# Editing an antibody Fv against a Moritella pilin

The target is pilin from an unclassified Moritella.

Target sequence: MSTIIKTSAILGMVVLGGVYFGKPAYESYQITKALTQPINFGETLLPQIDKLIADYDYFPTTEDIAKAGINSSKIPMVAYISSTGDTLNIEGQLKLVLINDGIAPELINQKVIFVKDSNGEWSCSMTVEEQYRPTNCSINPPQQPVYVG

Starting heavy and light chains, each numbered sequentially: VH: DVQLQESGPSLVKPSQTLSLTCSVTGDSIDSGPWSWIRKFPGNRLEYMGYVTPFGHTYYNPSLKSRISITRDTSKNQYYLDLNSVTTEDTATYYCANRAKSYWGQGTLVTVSA VL: DIVLTQSPATLSVTPGNSVSLSCRASQSVKRYLHWYQQKSHESPRLLIKYVSQRMSGIPSRFRGRGRGTRFRLSINSVETEDFGMYFCQQRYNGTFTFGGGTKLEIK

All structures and outcomes here are model-based predictions, untested by experiment.

## Heavy-chain loops near target Tyr56

In round 1, the binder carrying heavy p.Asp30Leu/p.Pro33Ile/p.Phe54Trp is predicted to bind far worse than the parent sequence, here the starting design. Originally, Asp30 forms a salt bridge with target Lys67, Pro33 rests against target Tyr56 and Tyr58, and Phe54 lies on target Glu63, Asp64 and Lys67. The variant cannot be placed reliably, so lost charge pairing and crowding are only possible causes.

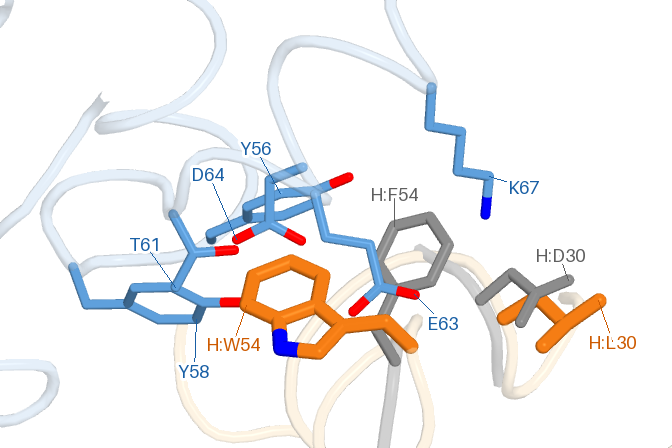
Heavy p.Phe54Trp/p.Asp30Leu, overlaid on the earlier design's pose near target Tyr56, Glu63, Asp64 and Lys67, with old side chains gray, new ones orange and target residues blue. Dashes in these pictures mark polar contacts in a single prediction; a bond that most other predictions lack is treated as absent in the text.

In round 2, the modelled interface after heavy p.Pro33Thr is more stable, and the edit is kept. This CDR-H1 position trades packing on target Tyr56 and Tyr58 for a hydrogen bond to the Tyr56 backbone, while heavy Pro53 takes up contact with Tyr58. Unlike proline, threonine can donate hydrogen bonds, which plausibly explains the gain.

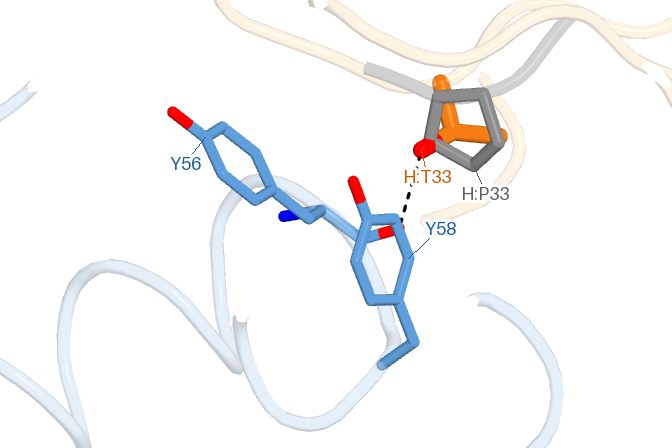
Heavy p.Pro33Thr beside target Tyr56 and Tyr58.

## Around target Asp57

In round 3, the model indicates that heavy p.Ala99Leu with light p.Tyr32Phe/p.Arg91Trp greatly diminishes binding. In the parent sequence, Ala99 packs against target Asp57, Arg91 pairs with its charge, and Tyr32 hydrogen-bonds to target Glu91. No dependable pose emerges, but the edits remove polar partners of both carboxylates and add bulk, any of which could be costly.

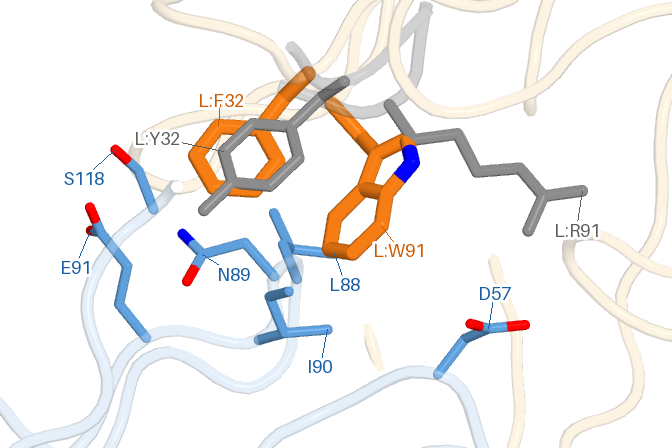
Light p.Tyr32Phe/p.Arg91Trp near target Asp57, Asn89 and Glu91.

Round 4 compares heavy p.Arg98Phe plus light p.Arg91Tyr with the parent sequence, and predicted binding is much worse. Both arginines form salt bridges with target Asp57, and Arg98 also hydrogen-bonds to the backbone of target Asp57 and Thr87. The variant's placement is uncertain; the aromatic replacements probably deprive this acidic site of positive charge.

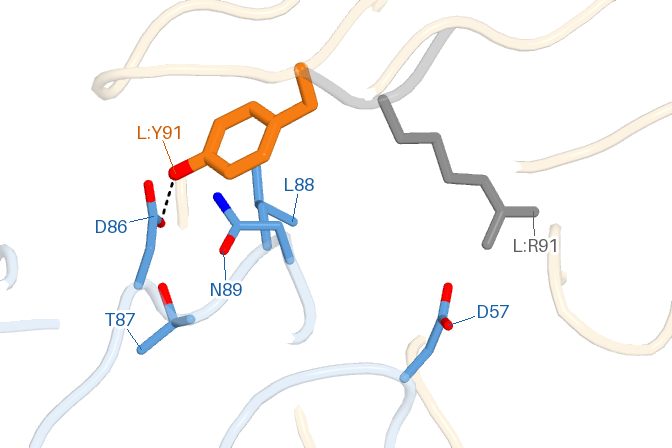
Light p.Arg91Tyr near target Asp57, Thr87 and Leu88.

## CDR-H2, CDR-L3 and their neighbours

In round 5, calculations on heavy p.His56Arg with light p.Gly94Lys suggest better binding, and both edits carry forward. Heavy position 56 gives up a hydrogen bond to target Glu63 and only grazes target Thr61 and Thr87. Lys94 packs against target Leu88, which glycine merely brushed. That packing may help, as may extra positive charge facing an acidic surface, but neither edit is tested alone.

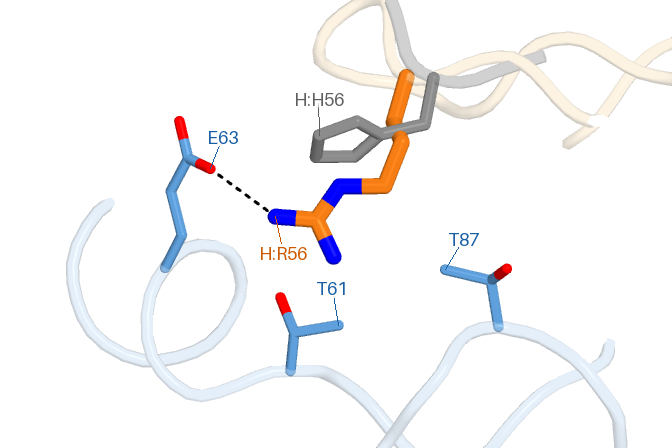
Heavy p.His56Arg near target Thr61, Glu63 and Thr87.

In round 6, the binder with heavy p.Phe54Glu and light p.Tyr50Val/p.Tyr92Pro is predicted to fall far short of the parent sequence. Beforehand, Phe54 covers target Asp64 and Lys67, light Tyr50 hydrogen-bonds to target Asp57 and packs on target Ile90, and Tyr92 makes only glancing contact. No convincing complex forms in the model. Glutamate near target Asp64 could be repelled, and proline could distort CDR-L3.

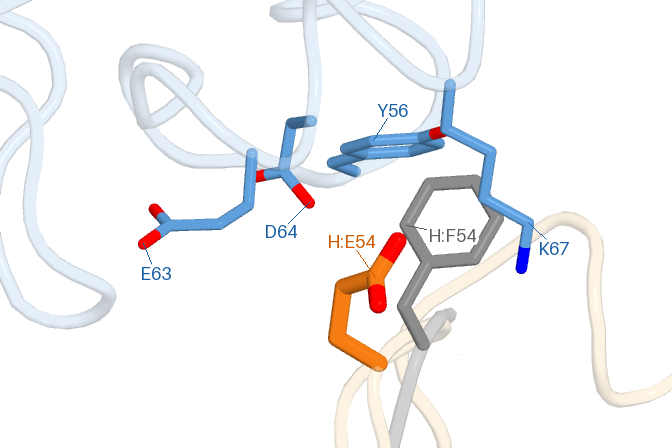
Heavy p.Phe54Glu near target Glu63, Asp64 and Lys67.

In round 7, the computed interface after heavy p.Pro53Phe/p.Phe54Leu is far less stable. Pro53 normally sits against target Tyr56 and Tyr58, with Phe54 against the target helix bearing Asp64 and Lys67. The new contacts cannot be resolved, though moving the aromatic ring and losing proline's rigidity may spoil the fit of CDR-H2.

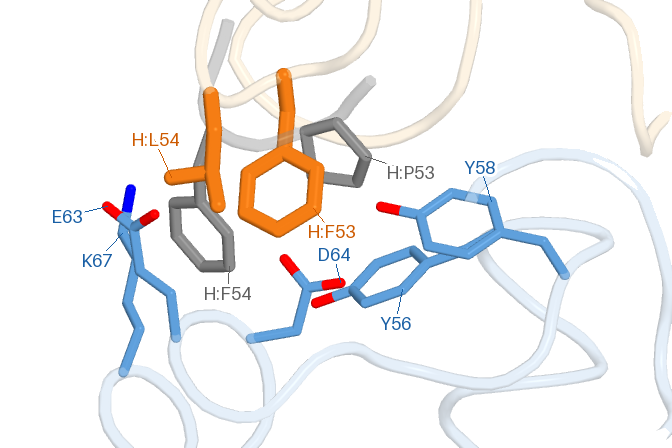
Heavy p.Phe54Leu/p.Pro53Phe near target Tyr56, Tyr58, Asp64 and Lys67.

In round 8, according to the model, heavy p.Gly32Tyr/p.Tyr50Phe with light p.Tyr92His leaves binding about the same, and the parent sequence stays. Heavy Phe50 lacks tyrosine's hydrogen bonds to target Thr87 but packs on target Thr87 and Leu88, while His92 loses a marginal contact. Heavy Tyr32 packs on target Asp55, and heavy Arg56 gains polar contacts with target Tyr58 and Asp64. Gains and losses may cancel.

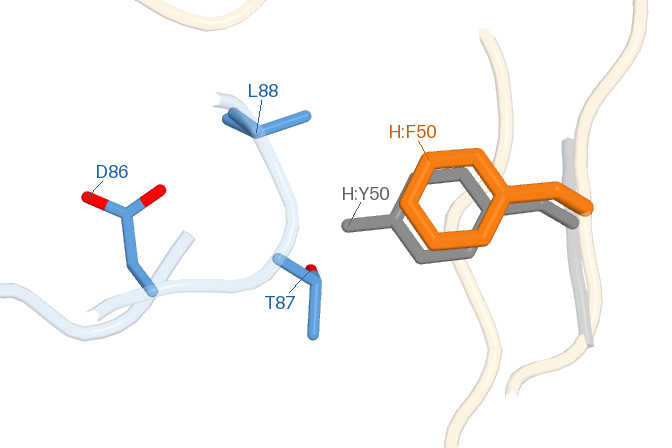
Heavy p.Tyr50Phe beside target Asp86, Thr87 and Leu88.

Round 9 sets light p.Phe96His against the parent sequence, and its predicted binding is worse. Phenylalanine packs against target Leu88, whereas histidine hardly reaches it. This isolated edit suggests that the smaller, more polar ring is a poorer partner for leucine.

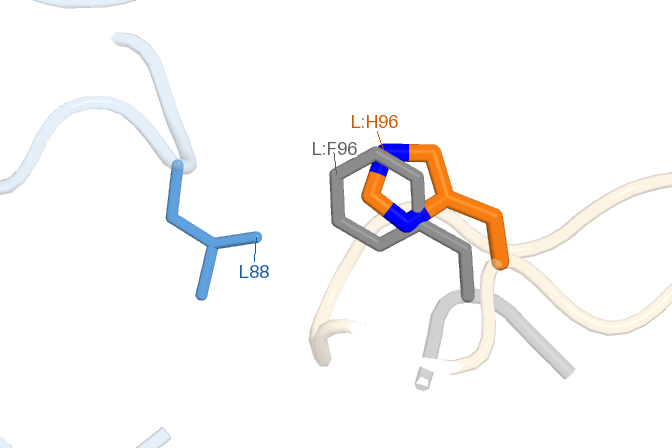
Light p.Phe96His beside target Leu88.

## Loops flanking target Asp55 and Ile90

In round 10, evaluating light p.Tyr50His/p.Val51Ala/p.Gln53Glu points to better predicted binding, and all three edits are retained. His50 keeps the packing on target Ile90 but loses the hydrogen bond to target Asp57, and light Tyr32 gains contact with Ile90. Positions 51 and 53 have no consistent target contact before or after. The contacts do not clearly explain the improvement.

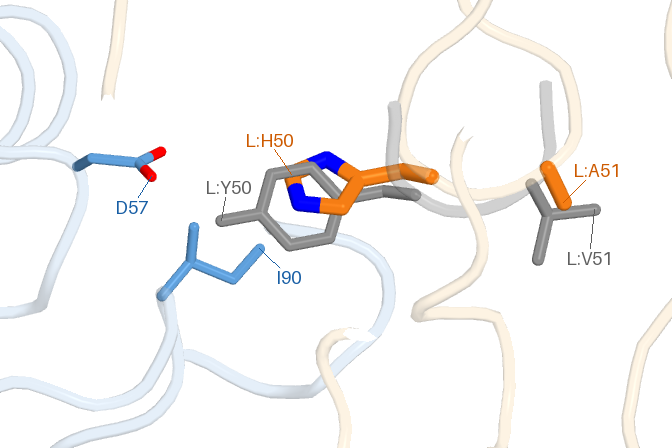
Light p.Tyr50His/p.Val51Ala near target Asp57 and Ile90.

In round 11, the binder carrying heavy p.Gly32Ser/p.Ala99Gly and light p.Tyr92Asn is predicted to outperform the parent sequence and replaces it. Ser32 hydrogen-bonds to the backbone of target Asp55, which glycine only skimmed, and heavy Phe54 gains packing on target Tyr56. Gly99 largely gives up alanine's contact with target Asp57, and Asn92 remains peripheral. The new hydrogen bond is a plausible contributor, though not isolated.

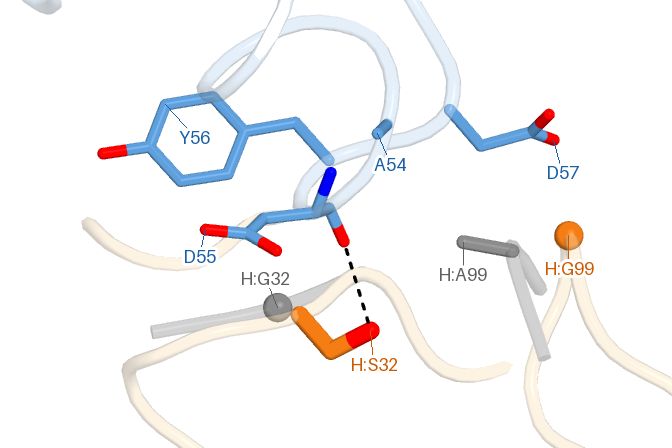
Heavy p.Ala99Gly/p.Gly32Ser near target Asp55, Tyr56 and Asp57.

## CDR-L1 and other interface edges

In round 12, the modelled interface after light p.Lys30Tyr/p.Lys49His/p.Lys94Tyr is much less stable. Lys30 and framework Lys49 form salt bridges with target Glu91 and Asp57, respectively; neither replacement holds a contact, and light Tyr32 loses much of its packing. Tyr94 preserves lysine's hydrogen bond to the target Asp86 backbone and its packing on target Leu88, so the lost salt bridges are the likelier cause.

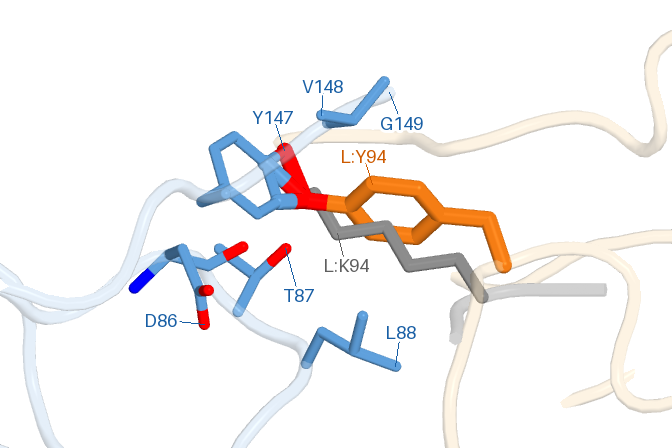
Light p.Lys94Tyr near target Asp86, Thr87 and Leu88.

In round 13, the model suggests that light p.Arg31Gly/p.Tyr32Asp diminishes binding. Arg31 only brushes the target, but Tyr32 lies across target Asn89, Ile90, Glu91 and Ser118 and hydrogen-bonds to Glu91. Neither replacement stays in contact, and the salt bridge from light Lys30 to target Glu91 also disappears. Aspartate probably offers too little surface and the wrong charge.

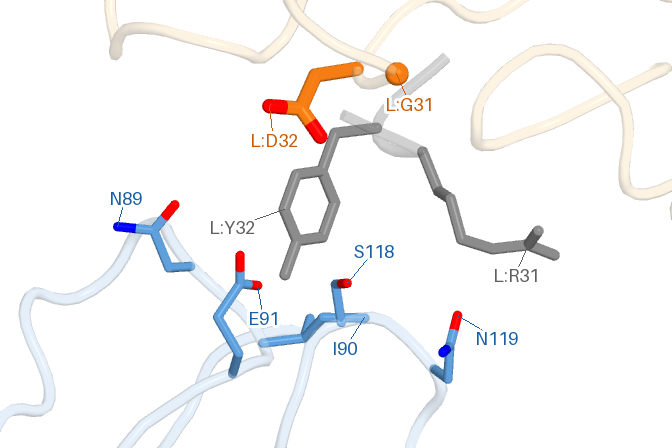
Light p.Tyr32Asp/p.Arg31Gly near target Asn89, Ile90, Glu91 and Ser118.

Round 14 weighs heavy p.Phe54Lys with light p.Arg31Lys/p.Lys94Gly against the parent sequence, and predicted binding is far worse. Lys54 gains a salt bridge with target Glu63 but abandons phenylalanine's packing on target Tyr56, Asp64 and Lys67. Gly94 loses the bond to the target Asp86 backbone and most contact with target Leu88, and heavy Tyr50 releases target Thr87. These losses apparently outweigh the gains, including Lys31 packing on target Asn119.

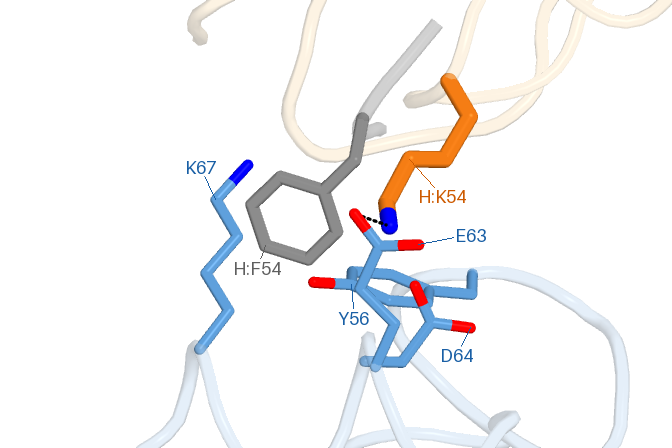
Heavy p.Phe54Lys near target Tyr56, Glu63, Asp64 and Lys67.

## The complete interface

The best design comes from round 11 and is predicted to bind far better than the start, with a confidently modelled interface. It carries heavy p.Gly32Ser/p.Pro33Thr/p.His56Arg/p.Ala99Gly and light p.Tyr50His/p.Val51Ala/p.Gln53Glu/p.Tyr92Asn/p.Gly94Lys.

Final sequences: VH: DVQLQESGPSLVKPSQTLSLTCSVTGDSIDSSTWSWIRKFPGNRLEYMGYVTPFGRTYYNPSLKSRISITRDTSKNQYYLDLNSVTTEDTATYYCANRGKSYWGQGTLVTVSA VL: DIVLTQSPATLSVTPGNSVSLSCRASQSVKRYLHWYQQKSHESPRLLIKHASERMSGIPSRFRGRGRGTRFRLSINSVETEDFGMYFCQQRNNKTFTFGGGTKLEIK

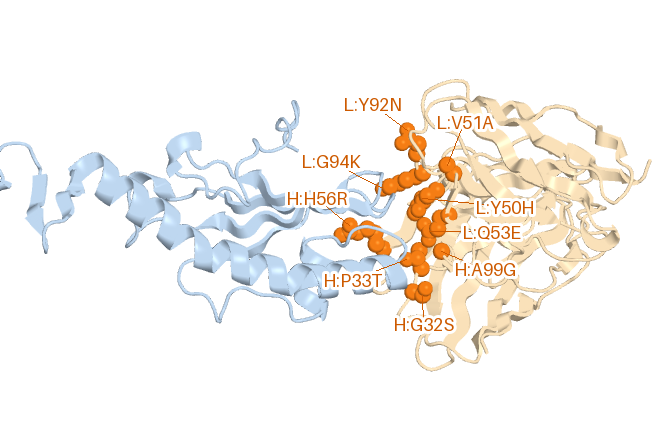
The final complex, with the target pale blue, the binder pale orange and side chains that differ from the start as orange spheres.

The predictions favor positive side chains facing the target's carboxylates: heavy Arg98, light Arg91 and light Lys49 at Asp57, light Lys30 at Glu91, and heavy Arg56 at Glu63. They also favor small hydroxyl-bearing residues at heavy 32 and 33, bonding to the backbone of target Asp55 and Tyr56.

Packing comes from heavy Pro53 and Phe54 around target Tyr56, heavy Tyr50 on target Thr87, light Tyr32 over target Asn89 to Glu91, and light Phe96 and Lys94 on target Leu88.

The predictions disfavor histidine at light 96 and designs that strip the salt bridges to target Asp57 or Glu91, put aspartate at light 32, or replace heavy Phe54. Only the first of these rests on an isolated edit; the others are inferred from combinations.